Scientist: The target is the phage gp6-like head-tail connector protein: MELNSLKKYLRIDHDLDDNLLLMLQEVAEKFILSSIEVKKTSDERFDYAVTLLVSSWYENRVATTTQALQEIPFGVTALIHQLRGLEHGSNTNE

The starting design is a 93-residue minibinder: SNEDMQKLNQLVQVLTIAVEVKQHSDSEELKKSARELVDGLLDLLEKLAAGGLTPEQIKEYAREVIRVMDKLSPAARERLKAQRAILEAMIAQ

Computed backbone of the complex, before any changes:
């Protein structure tokens, strides 16, 4: 996914955090690929799941609560489940 | 797993704060120290996929980031005081 597409989704109109966003995107991509147990995927839901994770991390990076961000964004779990089913040809409902 | 996601979120939070510390560092020595922590945190993220990451490893990096933060200018420390509190809460868990 291109950085400009990610920034458009996040409504970012400056370049100040470009290096951070690229880093968060790479981390999200690796985590999702590991979770669906493939080296790559061409399905567009992959980019959407990455976008949701980065959005959660970026928007909450300055939260002042004593609770760490401990939850997967709700849509990410569903997308990982769908991507696993697509890539492995089985329907895994857990 | 939920435990793996919790570790991922904590480690990403420490990483993000380390990047901010690097951005607010006013000497090449402090920038180098912050960059080394960022690189180490990225290496720990690789280990999460392998299942070898412990909460103690995350906390140790949080302590190291605070050590660099405490060497920043007074203005930078004030700017990052919320981030410092987040790291302190993480260490205290």
């Amino acid at each position: 996914m291109e950085l400009n597409s990610l920034k458009k989704y996040l409504r970012i109109d400056h370049d100040l955090d470009d290096n951070l966003l690229l880093m968060l995107q790479e981390v999200a991509e690796k985590f999702i690929l590991s979770s669906i147990e493939v080296k790559k995927t061409s399905d567009e839901r992959f980019d959407y799941a990455v976008t949701l994770l980065v959005s959660s991390w970026y928007e909450n990076r300055v939260a002042t609560t004593t609770q760490a961000l401990q939850e997967i964004p709700f849509g990410v779990t569903a997308l990982i489940h769908q991507l696993r089913g697509l890539e492995h040809g089985s329907n895994t409902n857990e | 797993s939920n435990e793996d996601m919790q570790k991922l979120n904590q480690l990403v939070q420490v990483l993000t704060i380390a990047v901010e510390v690097k951005q607010h560092s006013d000497s090449e020595e402090l920038k180098k120290s912050a960059r080394e922590l960022v690189d180490g945190l990225l290496d720990l993220l690789e280990k999460l996929a392998a299942g070898g990451l412990t909460p103690e490893q995350i906390k140790e990096y949080a302590r190291e980031v605070i050590r660099v933060m405490d060497k920043l200018s007074p203005a930078a420390r004030e700017r990052l005081k919320a981030q410092r509190a987040i790291l302190e809460a993480m260490i205290a868990q």

Where do they meet?

Colleague: Mostly along the target's helices. The binder's first helix lies against the target's Leu20, Met23, Phe31 and Trp57 and reaches its loop residues Arg61 and Ile72. The second helix covers the target's Met23 and Val27 and forms a salt bridge with its Lys30. All these structures and the effects of edits on binding are computed, not measured, so they may be mistaken.

Scientist: Does the candidate with serine in place of the binder's Val12 lose affinity?

Colleague: Yes, a large loss is predicted. Valine, on the first helix, rests against the target's Trp57, whereas with serine no reliable bound arrangement emerges. A small polar side chain is probably a poor partner for that aromatic ring. Valine stays.

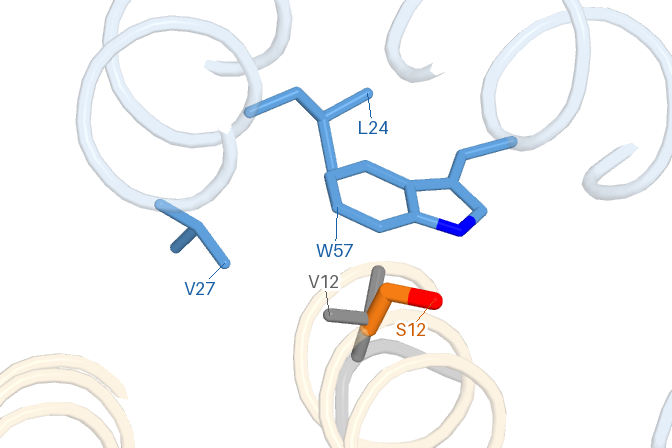
Serine (orange) in place of the binder's Val12 (gray), with the target's Leu24, Val27 and Trp57 (blue). In every panel, a dashed line is a polar contact in that particular model; only those that persist from model to model count as bonds in the text.

Scientist: Would lysine in place of Ile17 hurt the binder's grip?

Colleague: No, it is predicted to improve it. Neither side chain at this first-helix position keeps contact with the target, but the binder shifts. Its Glu46 and Ala49 settle against the target's Lys30, although Glu46 also nears the target's similarly charged Glu26. Any benefit seems indirect, perhaps through that added packing. This becomes the best design so far.

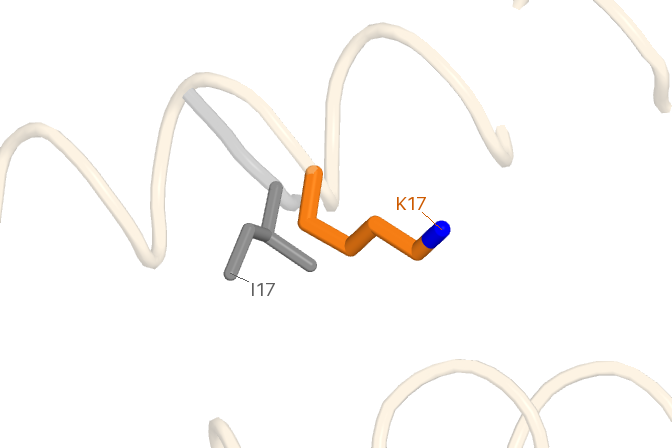
Lysine in place of the binder's Ile17, with no target residue near enough to show.

Scientist: Building on that, how does asparagine in place of the binder's Gln13 change affinity?

Colleague: It is expected to leave it about the same. Glutamine, on the first helix, grazes Leu69 in a target loop, and the shorter amide sits more fully against it. That brings no evident advantage, so glutamine stays.

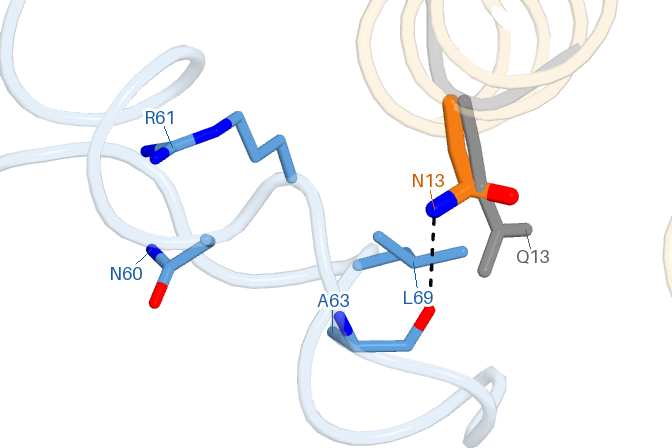
Asparagine in place of the binder's Gln13, with the target's Asn60, Arg61, Ala63 and Leu69.

Scientist: Which direction does binding move with lysine in place of the binder's Gln10?

Colleague: Predicted binding stays flat. This first-helix position has no lasting target contact with either residue, so the new positive charge presumably finds no partner. The edit is dropped.

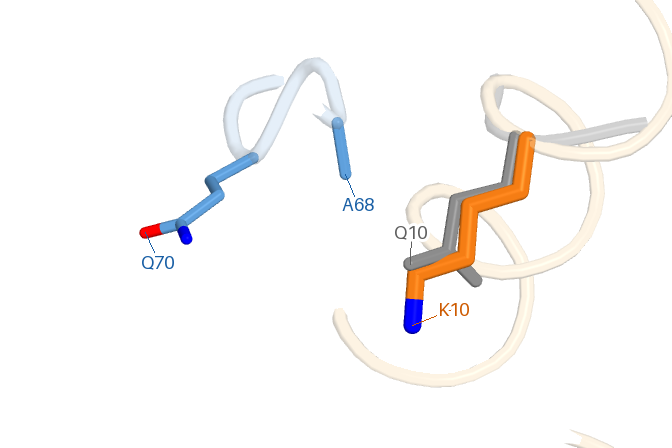
Lysine in place of the binder's Gln10, with the target's Ala68 and Gln70.

Scientist: Does glutamate in place of the binder's Gln6 leave binding intact?

Colleague: Yes, essentially untouched in the prediction. Glutamine, early in the first helix, brushes the target's Leu69 and Gln70, while glutamate rests against Gln70. That neutral polar neighbor seems to tolerate the charge without rewarding it. Gln6 remains.

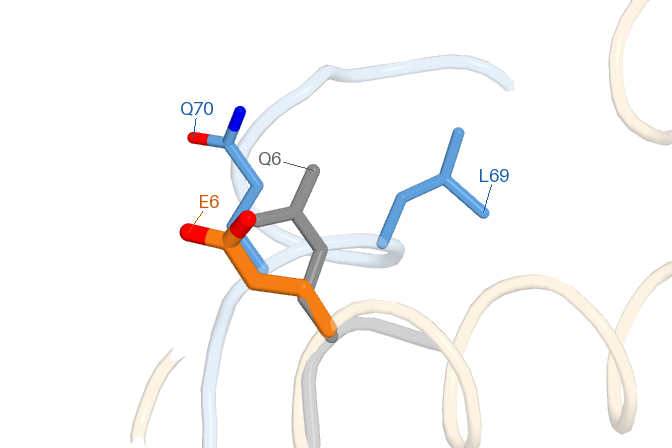
Glutamate in place of the binder's Gln6, with the target's Leu69 and Gln70.

Scientist: Does the candidate with tyrosine in place of the binder's Leu45 lose affinity?

Colleague: Yes, computed affinity falls sharply. Both residues reach from the second helix to the target's Val27, but with tyrosine the binder shifts. Its Asn9 and Val12 pick up the target's Ile72 and Val27, respectively, and its Gln13 hydrogen-bonds to the target's backbone at Gln70. Meanwhile its Leu8 leaves the target's Trp57, and its Val38 and Leu42 leave the target's Met23. The bulky ring may pry apart packing that matters more than those gains. Leucine is retained.

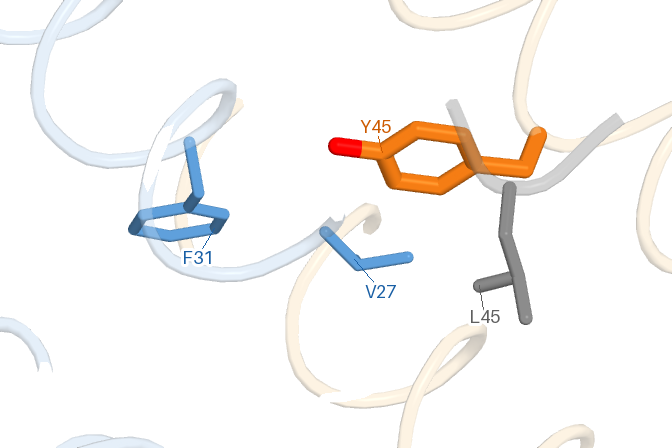
Tyrosine in place of the binder's Leu45, with the target's Val27 and Phe31.

Scientist: Would phenylalanine in place of Leu8 hurt the binder's grip?

Colleague: Yes, it is predicted to weaken binding. Leucine, on the first helix, lies against the target's Phe31 and Trp57. Phenylalanine keeps both and adds Val27. The binder's Ala49 also gains a backbone hydrogen bond to the target's Ser34, and its Glu46 moves clear of the target's Glu26. However, the binder's Leu15 and Leu42 lose the target's Met23, which may outweigh all of that. Leu8 stays.

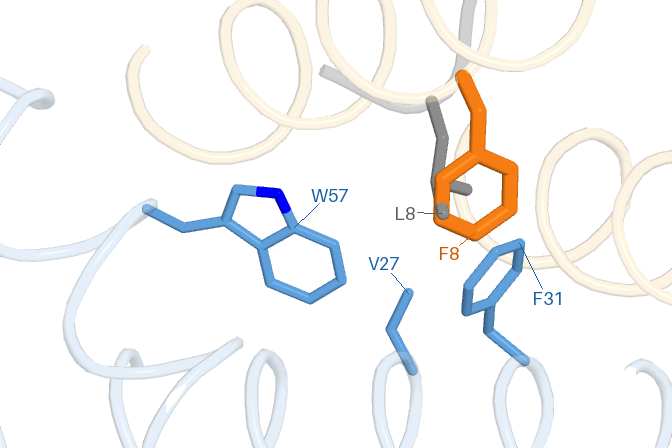
Phenylalanine in place of the binder's Leu8, with the target's Val27, Phe31 and Trp57.

Scientist: How does methionine in place of the binder's Val38 change affinity?

Colleague: It probably lowers it, going by the prediction. Valine, on the second helix, sits against the target's Met23, while methionine only skims that residue and the target's Asn19. Both side chains are hydrophobic, but the compact branched one seems to fit better, and it is kept.

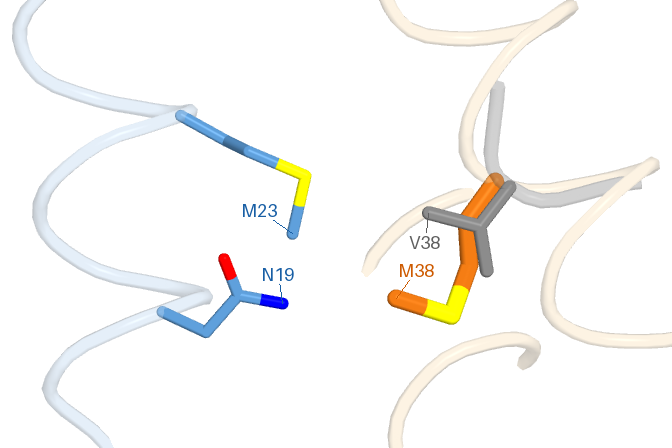
Methionine in place of the binder's Val38, with the target's Asn19 and Met23.

Scientist: Which way does binding move with glycine in place of the binder's Ala49?

Colleague: Downward, as modelled. Alanine, late in the second helix, nestles against the target's Lys30 and Phe31. Glycine trades that for a backbone hydrogen bond to the target's Ser34. Removing the methyl group likely costs useful packing and may loosen the helix, so alanine stays.

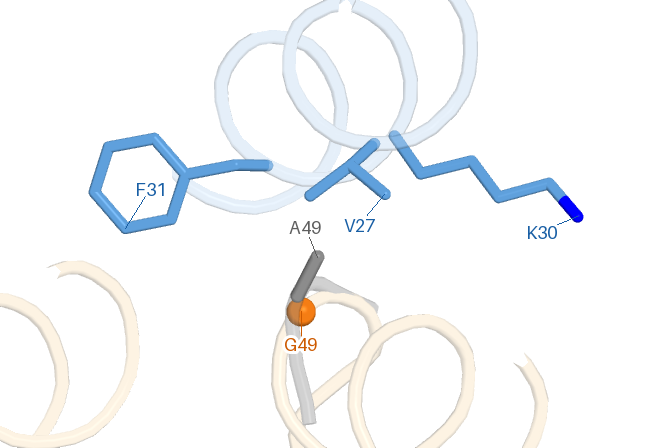
Glycine in place of the binder's Ala49, with the target's Val27, Lys30 and Phe31.

Scientist: Does aspartate in place of the binder's Asn2 leave binding intact?

Colleague: Yes, predicted binding is much the same. Asparagine, at the start of the first helix, has no regular partner, and aspartate only brushes the target's Ile72. The binder's Leu8 loses contact with the target's Trp57, and the contacts don't explain why that is tolerated. The edit is set aside.

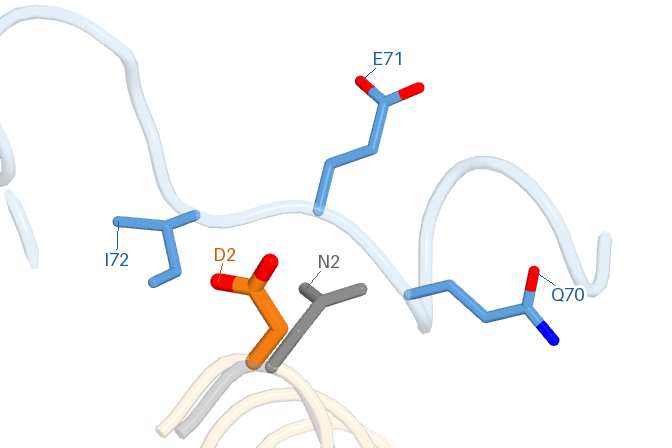
Aspartate in place of the binder's Asn2, with the target's Gln70, Glu71 and Ile72.

Scientist: Does the candidate with alanine in place of the binder's Leu45 lose affinity?

Colleague: No, it gains predicted affinity. Alanine meets the target's Val27 just as leucine does, so the contacts alone don't explain the gain. Given the tyrosine result, space may be tight here, and a methyl group may let the second helix sit more comfortably. The best design so far now carries Lys17 and Ala45.

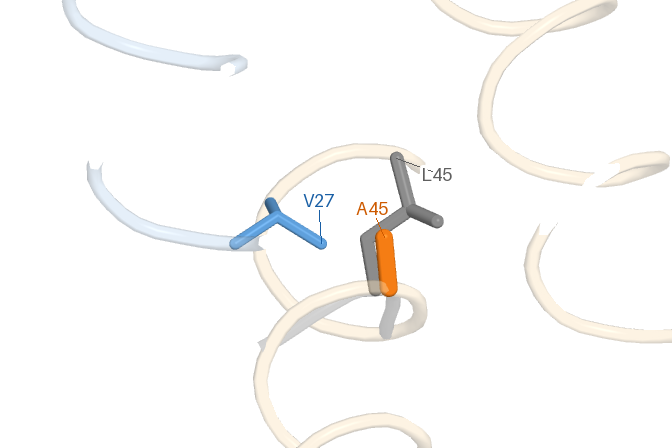
Alanine in place of the binder's Leu45, with the target's Val27.

Scientist: Would isoleucine in place of that Ala45 hurt the binder's grip?

Colleague: Yes, weaker binding is expected. Isoleucine still touches the target's Val27, but the binder's Leu8 loses its own contact with that residue, and its Ala49 comes off the target's Lys30. The branched side chain may hold the surfaces apart, again suggesting limited room. Alanine is kept.

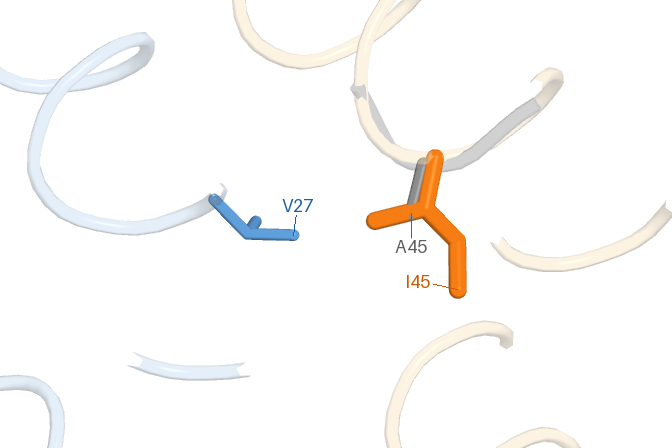
Isoleucine in place of the binder's Ala45, with the target's Val27.

Scientist: How does tryptophan in place of the binder's Val12 change affinity?

Colleague: It is predicted to lower it greatly. Valine's contact with the target's Trp57 gives way to a complex with no dependable arrangement. Tryptophan is probably too large, just as serine seems too small or polar. Val12 remains.

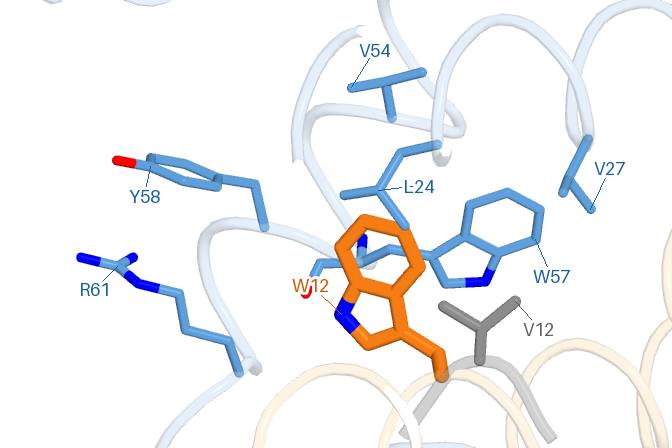
Tryptophan in place of the binder's Val12, laid onto the earlier design's pose, with the target's Leu24, Val27, Val54, Trp57, Tyr58 and Arg61.

Scientist: With Ala45 now in the binder, which direction does binding move with asparagine in place of its Gln13?

Colleague: Nowhere; the prediction is flat again. Here both glutamine and asparagine lie against the target's Leu69, so either length of amide apparently serves. Glutamine stays.

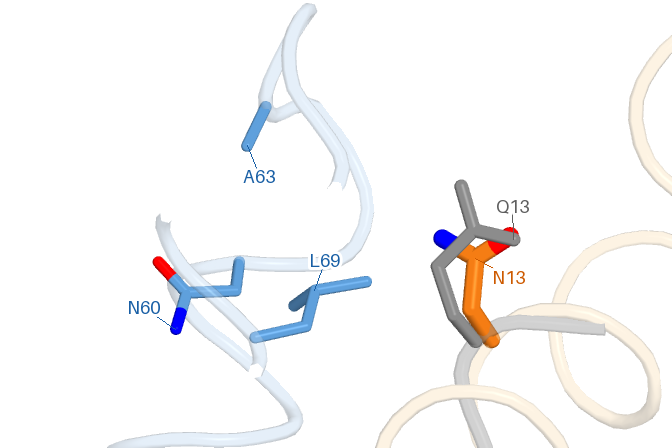
Asparagine in place of the binder's Gln13, with the target's Asn60, Ala63 and Leu69.

Scientist: Does asparagine in place of the binder's Asp43 leave binding intact?

Colleague: Yes, computed binding is essentially unchanged. Neither residue at this second-helix position consistently reaches the target, which may be why removing the charge matters little. Aspartate is retained.

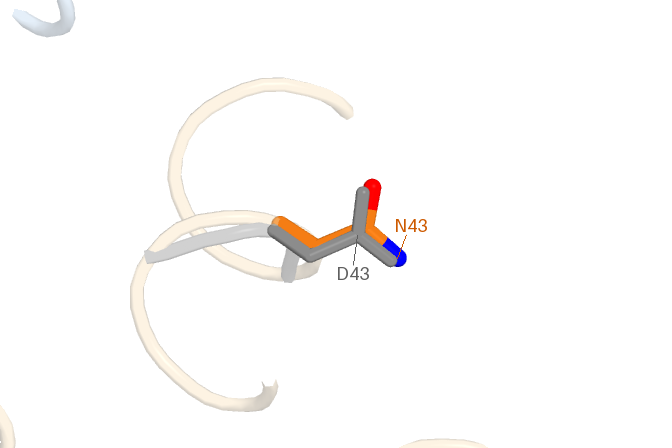
Asparagine in place of the binder's Asp43, with no target residue near enough to show.

Scientist: Does the candidate with arginine in place of the binder's Gln6 lose affinity?

Colleague: No, predicted affinity is preserved. Arginine leans on the target's Gln70, as glutamine does in the best design so far. Together with the glutamate result, that suggests indifference to charge here. The edit is not carried forward.

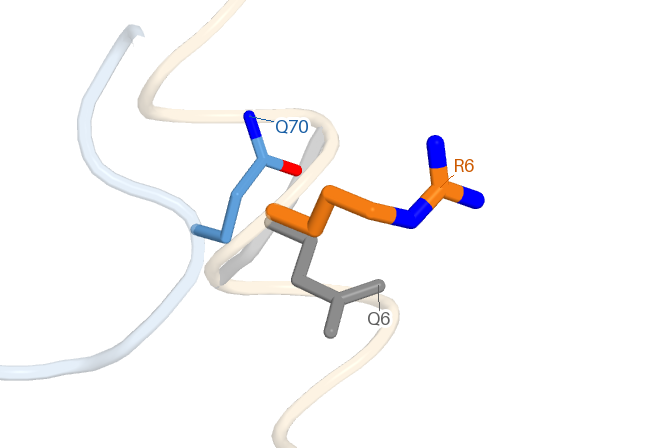
Arginine in place of the binder's Gln6, with the target's Gln70.

Scientist: Would tyrosine in place of Val38 hurt the binder's grip?

Colleague: Yes, modelled binding is far weaker. Like valine, tyrosine contacts the target's Met23, and the binder's Leu42 gains the target's Glu26. But the binder's Leu8 loses the target's Val27, and its Ala49 loses the target's Lys30. As with methionine, a larger residue seems to fit poorly, here disturbing packing farther along. Valine stays.

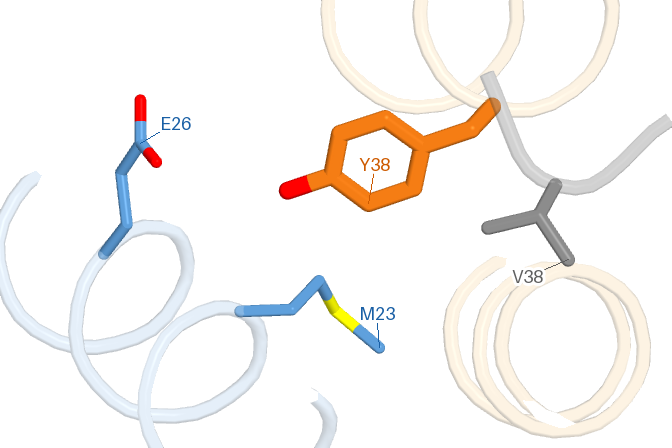
Tyrosine in place of the binder's Val38, with the target's Met23 and Glu26.

Scientist: How does proline in place of the binder's Gly51 change affinity?

Colleague: A steep drop is predicted. In the loop after the second helix, either residue only grazes the target's Ser34, but with proline the binder's Ala50 loses its backbone hydrogen bond to that serine. Proline's ring probably forbids a turn that glycine allows. Glycine is kept.

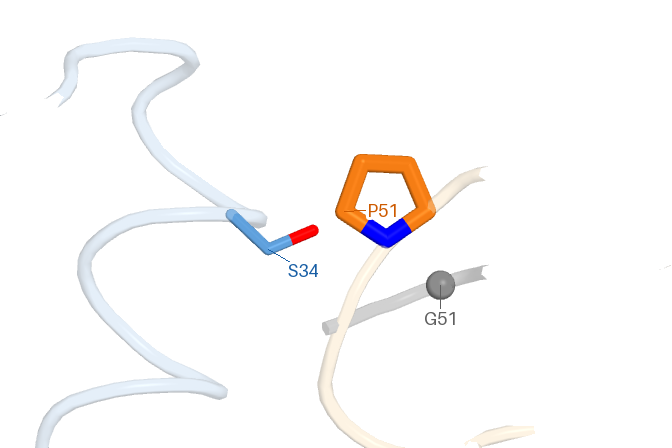
Proline in place of the binder's Gly51, with the target's Ser34.

Scientist: Which design is best overall?

Colleague: The one with lysine in place of Ile17 and alanine in place of Leu45. It is predicted to bind far better than the start, with a confidently modelled interface. Its sequence is: SNEDMQKLNQLVQVLTKAVEVKQHSDSEELKKSARELVDGLLDLAEKLAAGGLTPEQIKEYAREVIRVMDKLSPAARERLKAQRAILEAMIAQ

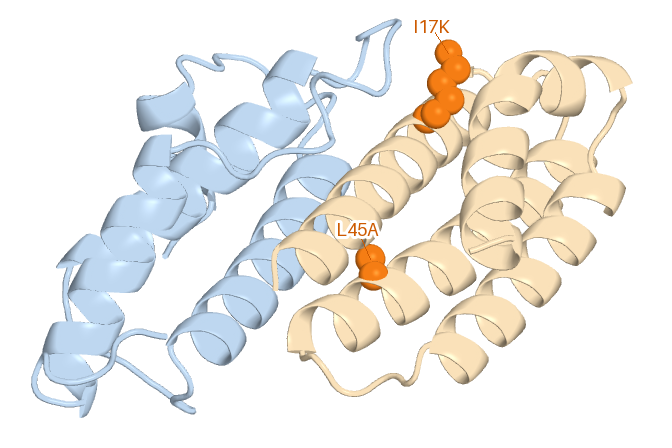
The whole final complex, with the target pale blue, the binder pale orange, and the binder's Lys17 and Ala45 side chains as orange spheres.

Scientist: So what does this target want from a binder?

Colleague: The predictions favor closely fitted, modestly sized hydrophobic side chains over the target's Met23, Val27, Phe31 and Trp57. On the binder's first helix, that means valine at 12 against the target's Trp57 and leucine at 8 across its Val27, Phe31 and Trp57. On the second, it means valine at 38 against the target's Met23, alanine at 45 against its Val27, and alanine at 49 against its Lys30 and Phe31. They also favor a flexible glycine at binder position 51 and lysine at 17, whose benefit appears indirect.

Polar contacts accompany that core, including hydrogen bonds from the binder's Asn9 to the target's Trp57 and loop backbone, and a salt bridge from its Glu46 to the target's Lys30, though no edit tests them directly. Binder positions 2, 6, 10, 13 and 43 tolerate the polar swaps tried without predicted gain. The predictions argue against extra bulk at 8, 12, 38 or 45, a small polar residue at 12, glycine at 49 and proline at 51.